The target is a CpXC domain-containing protein from Elusimicrobiota.

Target sequence: MKSIKNEAAAHCPNHCEPFDVEYWSLVSADQDPDLKSAIMGGELNLVQCPECGTFFHHDGDLIYFDAPAELLVFVFSEKDRPREAQLRERMQKDYELIKNTLLKPLHMDYPPICVFGLDALKTLLQHEEVESYESEAVAAAAAAMGMQVARLKPSYARANHFPLYVPAPAPSKTANDYAVAASKVLKSGLKSLLLRNFEDRMSQEGALPPQVL

Starting binder: VLAEIVKESGGAPSTPNKIFAQARLRDYEEMREAAAAAGDEEAEEEAEEMIEELEELLELLDEMEEKEKKKKKQ

Modelled complex:
Amino acid sequence: MKSIKNEAAAHCPNHCEPFDVEYWSLVSADQDPDLKSAIMGGELNLVQCPECGTFFHHDGDLIYFDAPAELLVFVFSEKDRPREAQLRERMQKDYELIKNTLLKPLHMDYPPICVFGLDALKTLLQHEEVESYESEAVAAAAAAMGMQVARLKPSYARANHFPLYVPAPAPSKTANDYAVAASKVLKSGLKSLLLRNFEDRMSQEGALPPQVL
Amino acid sequence: VLAEIVKESGGAPSTPNKIFAQARLRDYEEMREAAAAAGDEEAEEEAEEMIEELEELLELLDEMEEKEKKKKKQ
């Protein structure tokens, strides 16, 4: 899916006459990295009133989509926050319907995330960058110890607070084998909450092996 | 078919699904253009069928959105 621009009337916060704007309603981050950068800079959908010159963000829903990261974010207006529970329920029902029909060819087998406002989206994306850096450190530490590295399914890793990369066991692929491999990397001195979460989960009795690529 | 499924589900209007439908319509319009340029009649017809379904879905979603706006004004 490519990024989508729409047209709408924008309403100046100083109550000037409404004016027509183009705004982004869908950002496809892998197709349009400049739009992701605009989100990170607080500039996406920033408009200027032609009457008073005031800058403000156009108030509209946005979909943020990053296919390689398996990240789908529905960005609602801040004014809708009091209706969060209703919006989450409606979003889930509507998404399940369209996921198995319209979006089925895209293989979007991962849950959406709901946030309120572009600032919340920016915070989410900053957190994703920090976790990406930590995941690369896990991979580097494992490789330095002569271990193989497995890449987890991105949405699975995110949902469980696991690193995107984990040490891969050599002879067997049980959950306990992954726990042992992760423990060795942690004992080497690597400080990673993500890897600790992974090791703890894989150590549990009856744990399933992780979803790997 | 998609518009009928949405209508029968009794779903309220959904802005995110409208945005998805717009994005997929654009995808199929490009696929139709590429198929026409390649002389692939089968792919062109398949894309046209999906375009028609998506246009029907977008009309339904627009109608549902307008009905909800009228309820809020009243």
């Amino acid at each position: 899916m490519k990024s989508i621009k729409n047209e709408a009337a924008a309403h100046c916060p100083n109550h000037c006459e409404p004016f027509d704007v183009e705004y982004w309603s869908l950002v496809s981050a892998d197709q349009d990295p400049d739009l992701k950068s605009a989100i990170m800079g607080g500039e996406l959908n920033l408009v200027q009133c032609p009457e008073c010159g005031t800058f403000f963000h156009h108030d509209g829903d946005l979909i943020y989509f990053d296919a390689p990261a398996e990240l789908l974010v529905f960005v609602f207006s801040e004014k809708d926050r009091p209706r969060e529970a209703q919006l989450r329920e409606r979003m889930q029902k509507d998404y399940e319907l369209i996921k198995n029909t319209l979006l089925k060819p895209l293989h979007m087998d991962y849950p959406p995330i709901c946030v309120f406002g572009l600032d919340a989206l920016k915070t989410l994306l900053q957190h994703e960058e920090v976790e990406s850096y930590e995941s690369e450190a896990v991979a580097a530490a494992a490789a330095a110890m002569g271990m193989q590295v497995a890449r987890l399914k991105p949405s699975y890793a995110r949902a469980n607070h696991f690193p995107l990369y984990v040490p891969a066991p050599a002879p067997s692929k049980t959950a306990n084998d992954y726990a042992v491999a992760a423990s060795k990397v942690l004992k080497s001195g690597l400080k990673s909450l993500l890897l600790r979460n992974f090791e703890d989960r894989m150590s549990q009795e009856g744990a399933l092996p992780p979803q790997v690529l | 078919v998609l518009a009928e499924i949405v209508k029968e589900s009794g779903g309220a209007p959904s802005t995110p699904n409208k945005i998805f439908a717009q994005a997929r319509l654009r995808d199929y319009e490009e696929m139709r253009e590429a198929a026409a340029a390649a002389g692939d009649e089968e792919a062109e017809e398949e894309a046209e069928e999906m375009i028609e379904e998506l246009e029907e879905l977008l009309e339904l979603l627009d109608e549902m959105e307008e009905k909800e706006k009228k309820k809020k004004k009243q």

All structures and outcomes described here are model predictions, not experimental results.

What happens when the starting binder, our first working design, takes T15→V + A21→L + A23→G? Its T15 rests against target D61, A21 grazes target L102, and A23 sits against target M1 and I4. The step is predicted to impair binding severely and is discarded. The model cannot place the variant reliably, so the cause is uncertain, though glycine removes a contacting methyl group and tends to loosen helices.

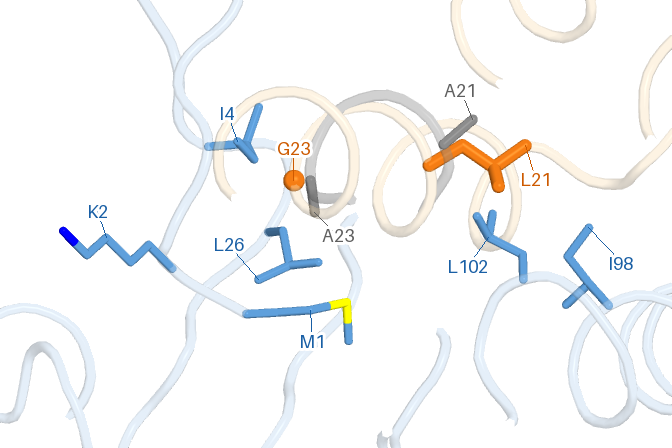
A23→G and A21→L, laid onto the earlier pose near target M1, I4 and L102, with old side chains gray, new ones orange and target residues blue. In every panel, a dashed line is a polar contact in that particular model; some don't hold up in repeat predictions, and the text doesn't count them.

How does P16→A + A23→E + R24→K + L57→F fare? Binder P16 lies on target F74 and F76, A23 on M1 and I4, and R24 along M1, L102, L103 and L106, while L57 has no lasting contact. Predicted binding is greatly reduced, and the working design stands. No dependable pose emerges, but glutamate plausibly fits poorly on the hydrophobic spot that alanine covered.

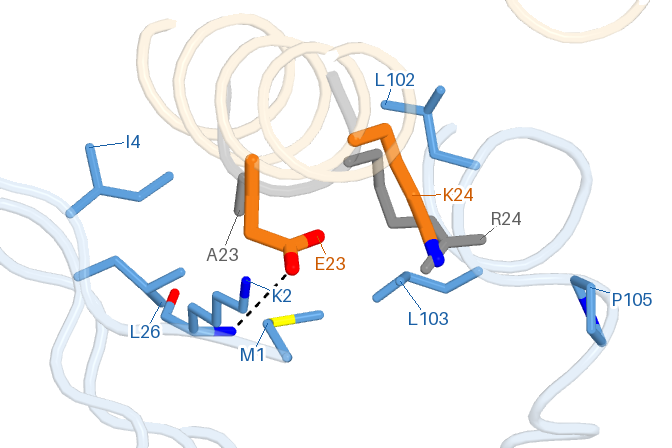
A23→E and R24→K near target M1, I4, L102 and L103.

What about S9→N + F20→Y + R26→Y + L57→I? Binder S9 brushes target L97, and F20 nestles among target M1, I63, L72, F74 and L103. R26 touches target I4 and the like-charged K2 and hydrogen-bonds to the S3 backbone; L57 makes no regular contact. This set is expected to hurt badly and is dropped. The pose is again uncertain. Burying tyrosine's hydroxyl among nonpolar side chains is one possible cost.

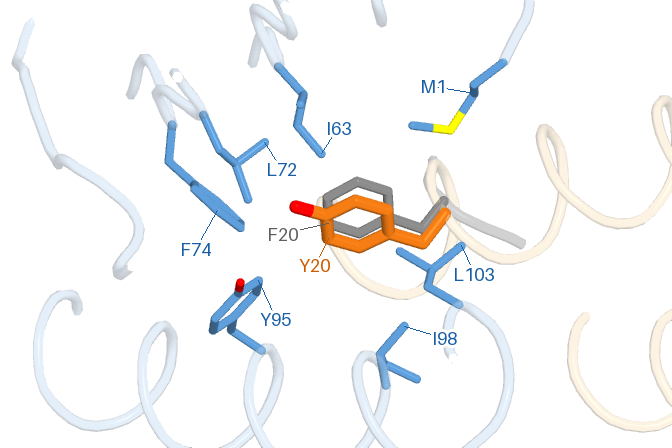
F20→Y among target M1, I63, L72, F74 and L103.

What follows from R24→A + L57→Q, where binder R24 spans target M1, L102, L103 and L106 and L57 has no steady partner? The pair is predicted to be damaging and is set aside. There is no trustworthy pose to inspect. Alanine probably lacks the reach to cover this patch, although a polar residue at 57 could also unsettle the binder's own fold.

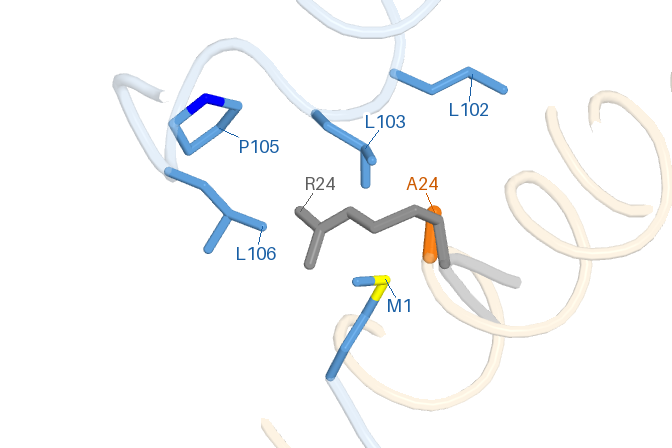
R24→A beside target M1, L102, L103 and L106.

Where does A12→I + T15→Y + Q22→E lead? Binder A12 skims target R90 and D94, T15 touches target D61, and Q22 hydrogen-bonds to target N6. The modelled interface deteriorates, so nothing is kept. I12 meets target R90 and Y15 bonds to the D61 backbone, but E22 loses the bond to N6, and contacts with target F76, L106 and L102 drop away elsewhere. Those losses may outweigh the gains.

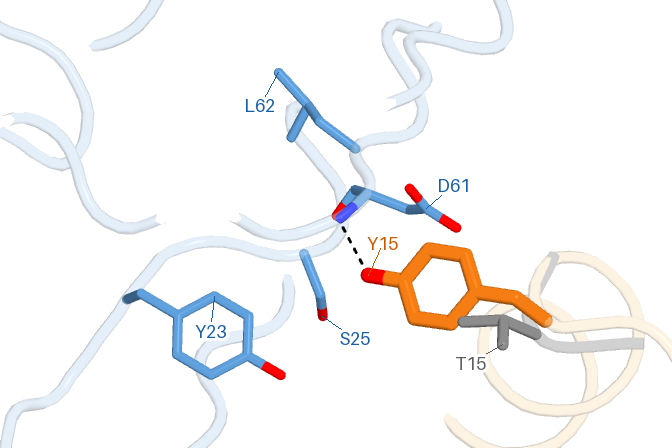
T15→Y near target Y23, S25, D61 and L62.

What does N17→I + R26→Q do? Binder N17 lies against target D94 and I98, while R26 contacts target K2, S3 and I4, its positive charge close to that of K2. Predicted binding is improved, and both replacements enter the working design. I17 settles on target L97 and I98, and Q26 only brushes the old partners of R26. A better hydrophobic match and relief of charge repulsion are both plausible reasons, and this step cannot separate them.

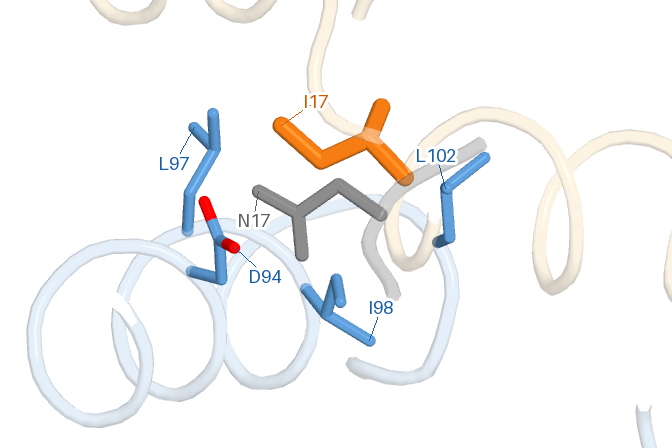
N17→I beside target D94, L97, I98 and L102.

How does the new design respond to I5→Y + S14→F + F20→V + R24→K? Binder I5 touches target T101, and S14 hydrogen-bonds to target D94. F20 now contacts target M1, L26, I63, I98 and L103, while R24 lies on L102 and L103 and bonds to the L102 backbone. The modelled interface deteriorates sharply, and the step is rejected. Y5 and F14 find contacts, but the D94 bond is gone, V20 falls short of target M1, L26 and I63, and K24 hardly reaches the leucines. An underfilled hydrophobic center is a likely contributor.

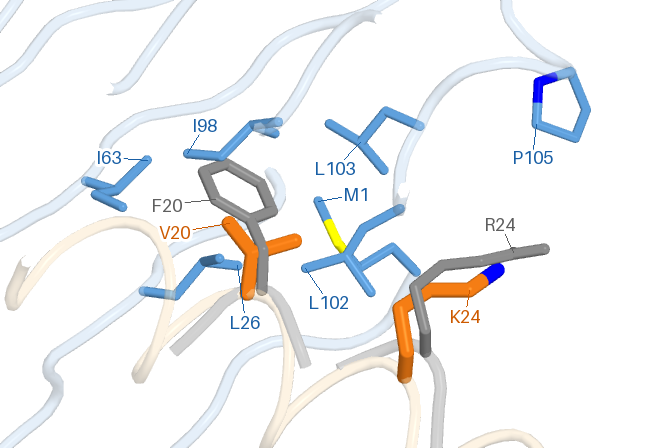
F20→V and R24→K near target M1, L26, I63, I98, L102 and L103.

And I5→V + P16→M + Q22→Y + D27→L? Binder I5 meets target T101, P16 meets I63, F74 and D94, Q22 touches I4 and bonds to N6, and D27 rests on M1. These replacements are predicted to be very damaging and are left behind. M16 extends to target M91 and I98, yet V5, Y22 and L27 all but lose touch with the target. Extra reach at one position apparently fails to offset the losses around it.

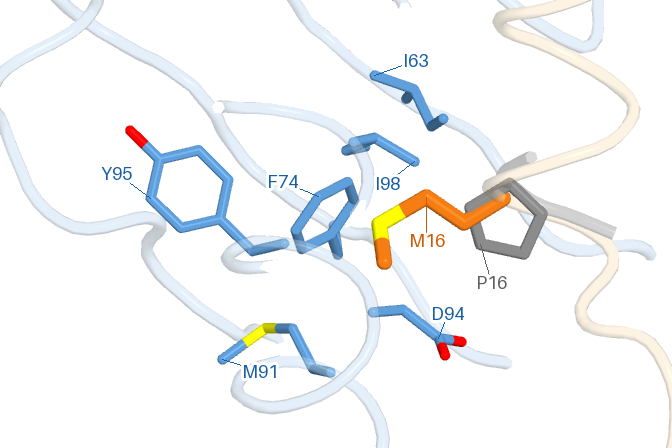
P16→M among target I63, F74, M91, D94 and I98.

What comes of E4→K + I19→V? Binder E4 has no stable target contact, whereas I19 lies on target S25, L26 and I63. Predicted binding is essentially unchanged, and the working design stays as it is. K4 finds no partner either, and V19 keeps target S25 and L26 while giving up I63. That last contact seems dispensable here.

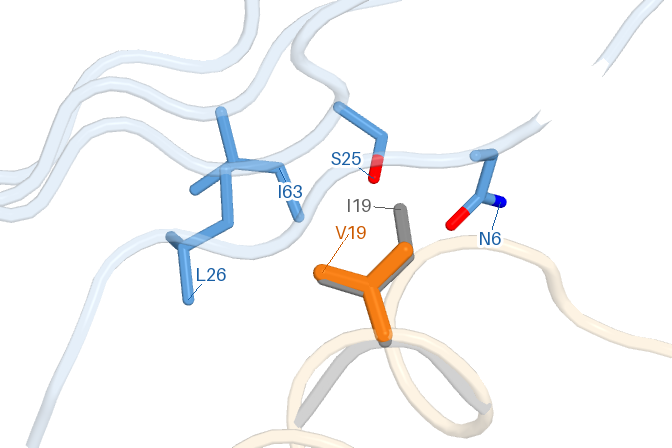
I19→V beside target N6, S25, L26 and I63.

What is the effect of A12→V + P13→Y + I51→V, two loop positions and a helix position with no persistent target contact? The modelled interface improves, and all three are carried forward. The new side chains make no steady contact either, so the contacts do not explain the gain. An effect on the binder's own shape is possible.

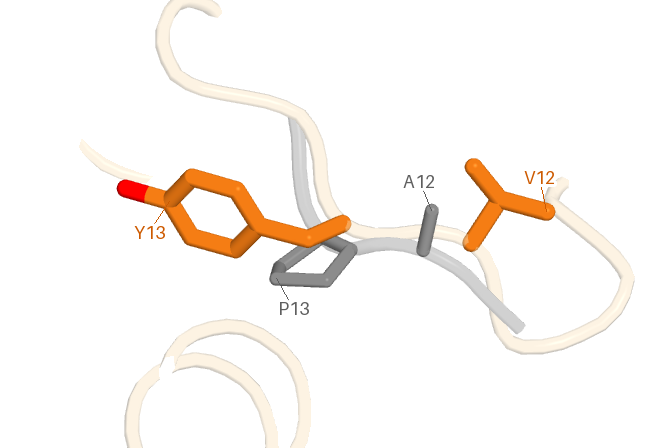
P13→Y and A12→V, with no target residue close enough to be drawn.

What happens with G11→L + V12→P + A43→T + L54→I? Of these binder residues, only L54 reaches the target, lightly, at L102. The step is expected to help, and it becomes the working design. L11 now leans on target K93, P12 rests on target R90 and hydrogen-bonds to it through the backbone, and I54 sits against L102; T43 makes no contact. Binder L2 and S9 also gain contacts as E4, I5 and E8 lose some. Replacing glycine and adding proline may stiffen the loop in a shape that suits the target helix.

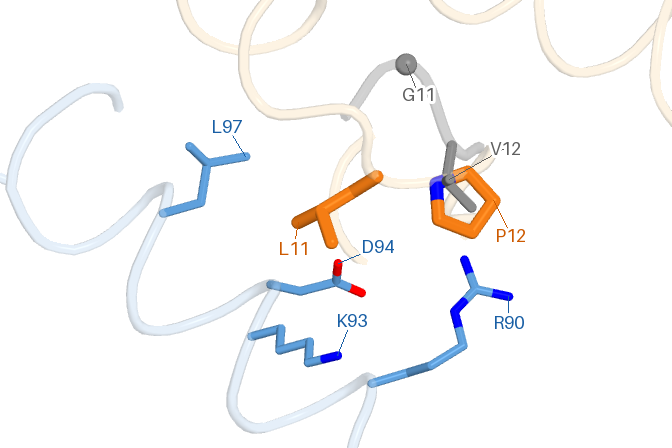
G11→L and V12→P near target R90, K93, D94 and L97, with the old binder laid onto the new pose.

How does L2→Y + L11→G + Y28→K + E30→M turn out? Binder L2 touches target T101 and L102, L11 touches K93, Y28 grazes P105, and E30 forms a salt bridge with K2. Predicted binding falls steeply, and none is adopted. Y2 keeps the same partners, but G11 and K28 have none, M30 touches target K2 without pairing with its charge, and binder P12 leaves R90. A looser loop and the missing salt bridge could both contribute.

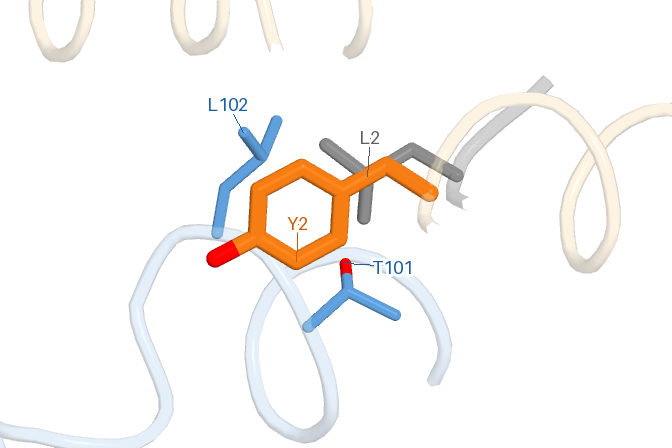
L2→Y beside target T101 and L102.

What about S9→A + R24→E? Binder S9 sits against target L97, while R24 covers target M1, L102, L103 and L106 and bonds to the L102 backbone. The pair is predicted to impair binding strongly and is not retained. A9 preserves its contact, but E24 reaches only L102 and L103 and loses the bond. Suspicion falls on glutamate, which is shorter and brings a negative charge to nonpolar side chains and a backbone carbonyl.

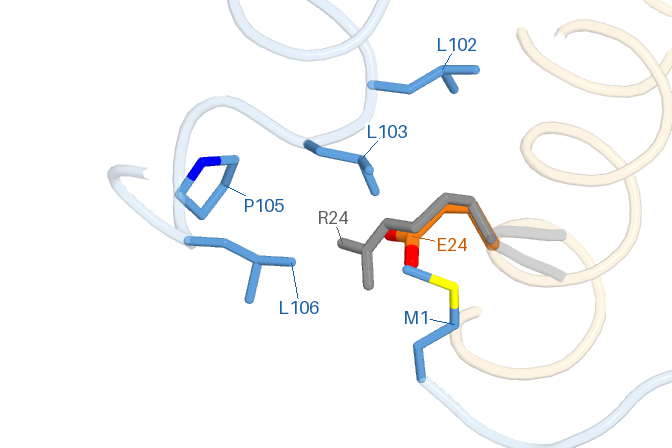
R24→E near target M1, L102, L103 and L106.

Where does L11→A + Q26→E + E30→L take the design? Binder L11 contacts target K93, Q26 now bonds to the target S3 backbone, and E30 pairs with target K2. It is expected to hurt, so the working design holds. A11 loses K93, E26 trades its bond for contact with target I4, and L30 touches K2 without a salt bridge. Binder P12 again leaves target R90. Both steps that shrink L11 also remove the charge at 30, so either change may matter.

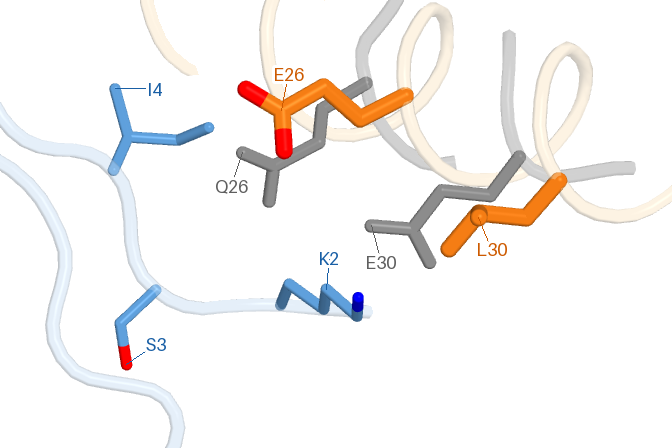
Q26→E and E30→L beside target K2, S3 and I4.

What follows from L2→N + I5→V + I17→F + A23→G? Binder L2 lies on target T101 and L102, I5 on T101, I17 on D94 and I98, and A23 on M1 and I4. The modelled interface deteriorates markedly, and the variant is abandoned. F17 adds target F74 and Y95, but the pose shifts, N2 and V5 lose contact, G23 merely brushes M1, and the loop loses its K93 contact and an R90 bond. The bulky ring may displace the binder while the smaller residues weaken its hold.

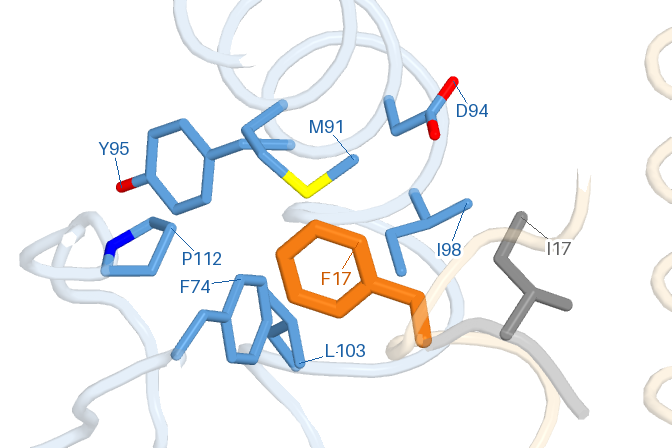
I17→F among target F74, D94, Y95 and I98.

How does T15→N + R24→M fare? Binder T15 touches target D61, and R24 stretches over target M1, L102, L103 and L106 with a bond to the L102 backbone. This pair is predicted to be advantageous and joins the working design. N15 hydrogen-bonds to D61, and M24 lies on M1, L102, L103 and P105, although the L102 bond and that of binder Q26 to target S3 are lost. Methionine offers length without charge, unlike alanine, lysine or glutamate, which may suit this greasy patch. The new D61 bond could equally account for the gain.

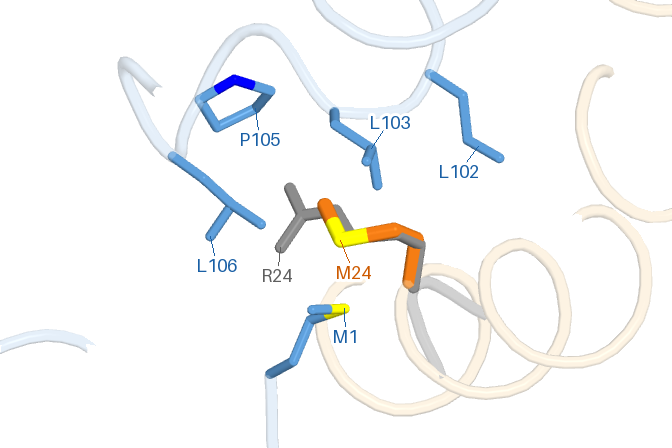
R24→M near target M1, L102, L103 and P105.

What does Y13→V + P16→Y + E41→K bring? The backbone of binder Y13 now bonds to target R90, P16 rests on target F74, and E41 has no steady contact. Predicted binding is reduced, and the step is not kept. Y16 spreads over target D61, I63, F74 and F76 and bonds to D61 and the V75 backbone, while K41 finds no partner. However, binder positions 12 and 13 both lose their bonds to R90, and I5 leaves target T101. As with methionine at 16, broader local contact comes with losses elsewhere, which may cost more than it earns.

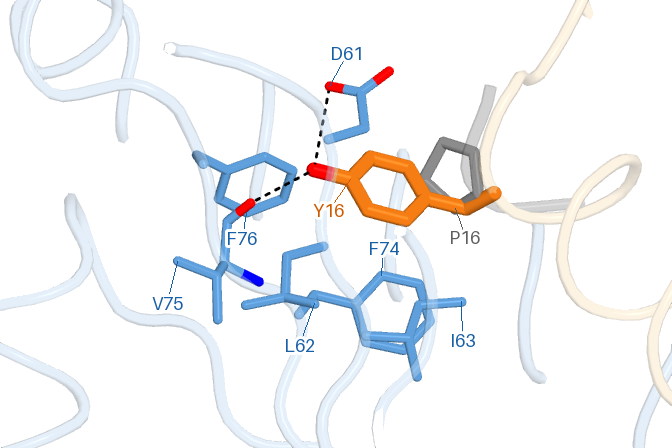
P16→Y beside target D61, I63, F74, V75 and F76.

The best design overall carries N17→I + R26→Q, P13→Y + I51→V, G11→L + V12→P + A43→T + L54→I (proline superseding the earlier valine at 12), and T15→N + R24→M. Its predicted binding is greatly improved over the start, and its interface is modelled with confidence.

Final binder: VLAEIVKESGLPYSNPIKIFAQAMLQDYEEMREAAAAAGDEETEEEAEEMVEEIEELLELLDEMEEKEKKKKKQ

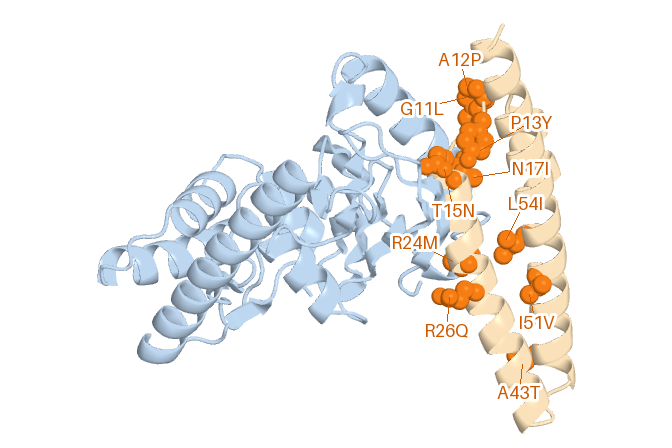
The whole final complex, with the target pale blue, the binder pale orange and side chains that differ from the start as orange spheres.

Because the replacements came in groups, what this target wants is inferred from patterns. The predictions favor a hydrophobic face on the binder's second helix, centered on F20 among target M1, I63, L72, F74, I98 and L103. Around it they favor compact P16 on target F74, aliphatic I17 on I98, small A23 on M1 and I4, and long, uncharged M24 over L102, L103 and P105. Position 19 accepts isoleucine or valine against target S25 and L26. Binder L2, I5 and I54 extend the nonpolar contact along target L97, T101 and L102.

At the rim, the predictions favor specific polar partners: binder S14 for target D94, N15 for D61, Q22 for N6, D27 for the M1 backbone and E30 for K2, with neutral Q26 nearby. They also favor a loop with L11 against target K93 and the backbones of P12 and Y13 bonded to R90. The changes to avoid, as they appear only in variants with reduced predicted binding, are valine or tyrosine at 20, glycine or glutamate at 23, alanine, lysine or glutamate at 24, bulky residues at 16, phenylalanine at 17, and anything that shrinks L11 or breaks the salt bridge to target K2.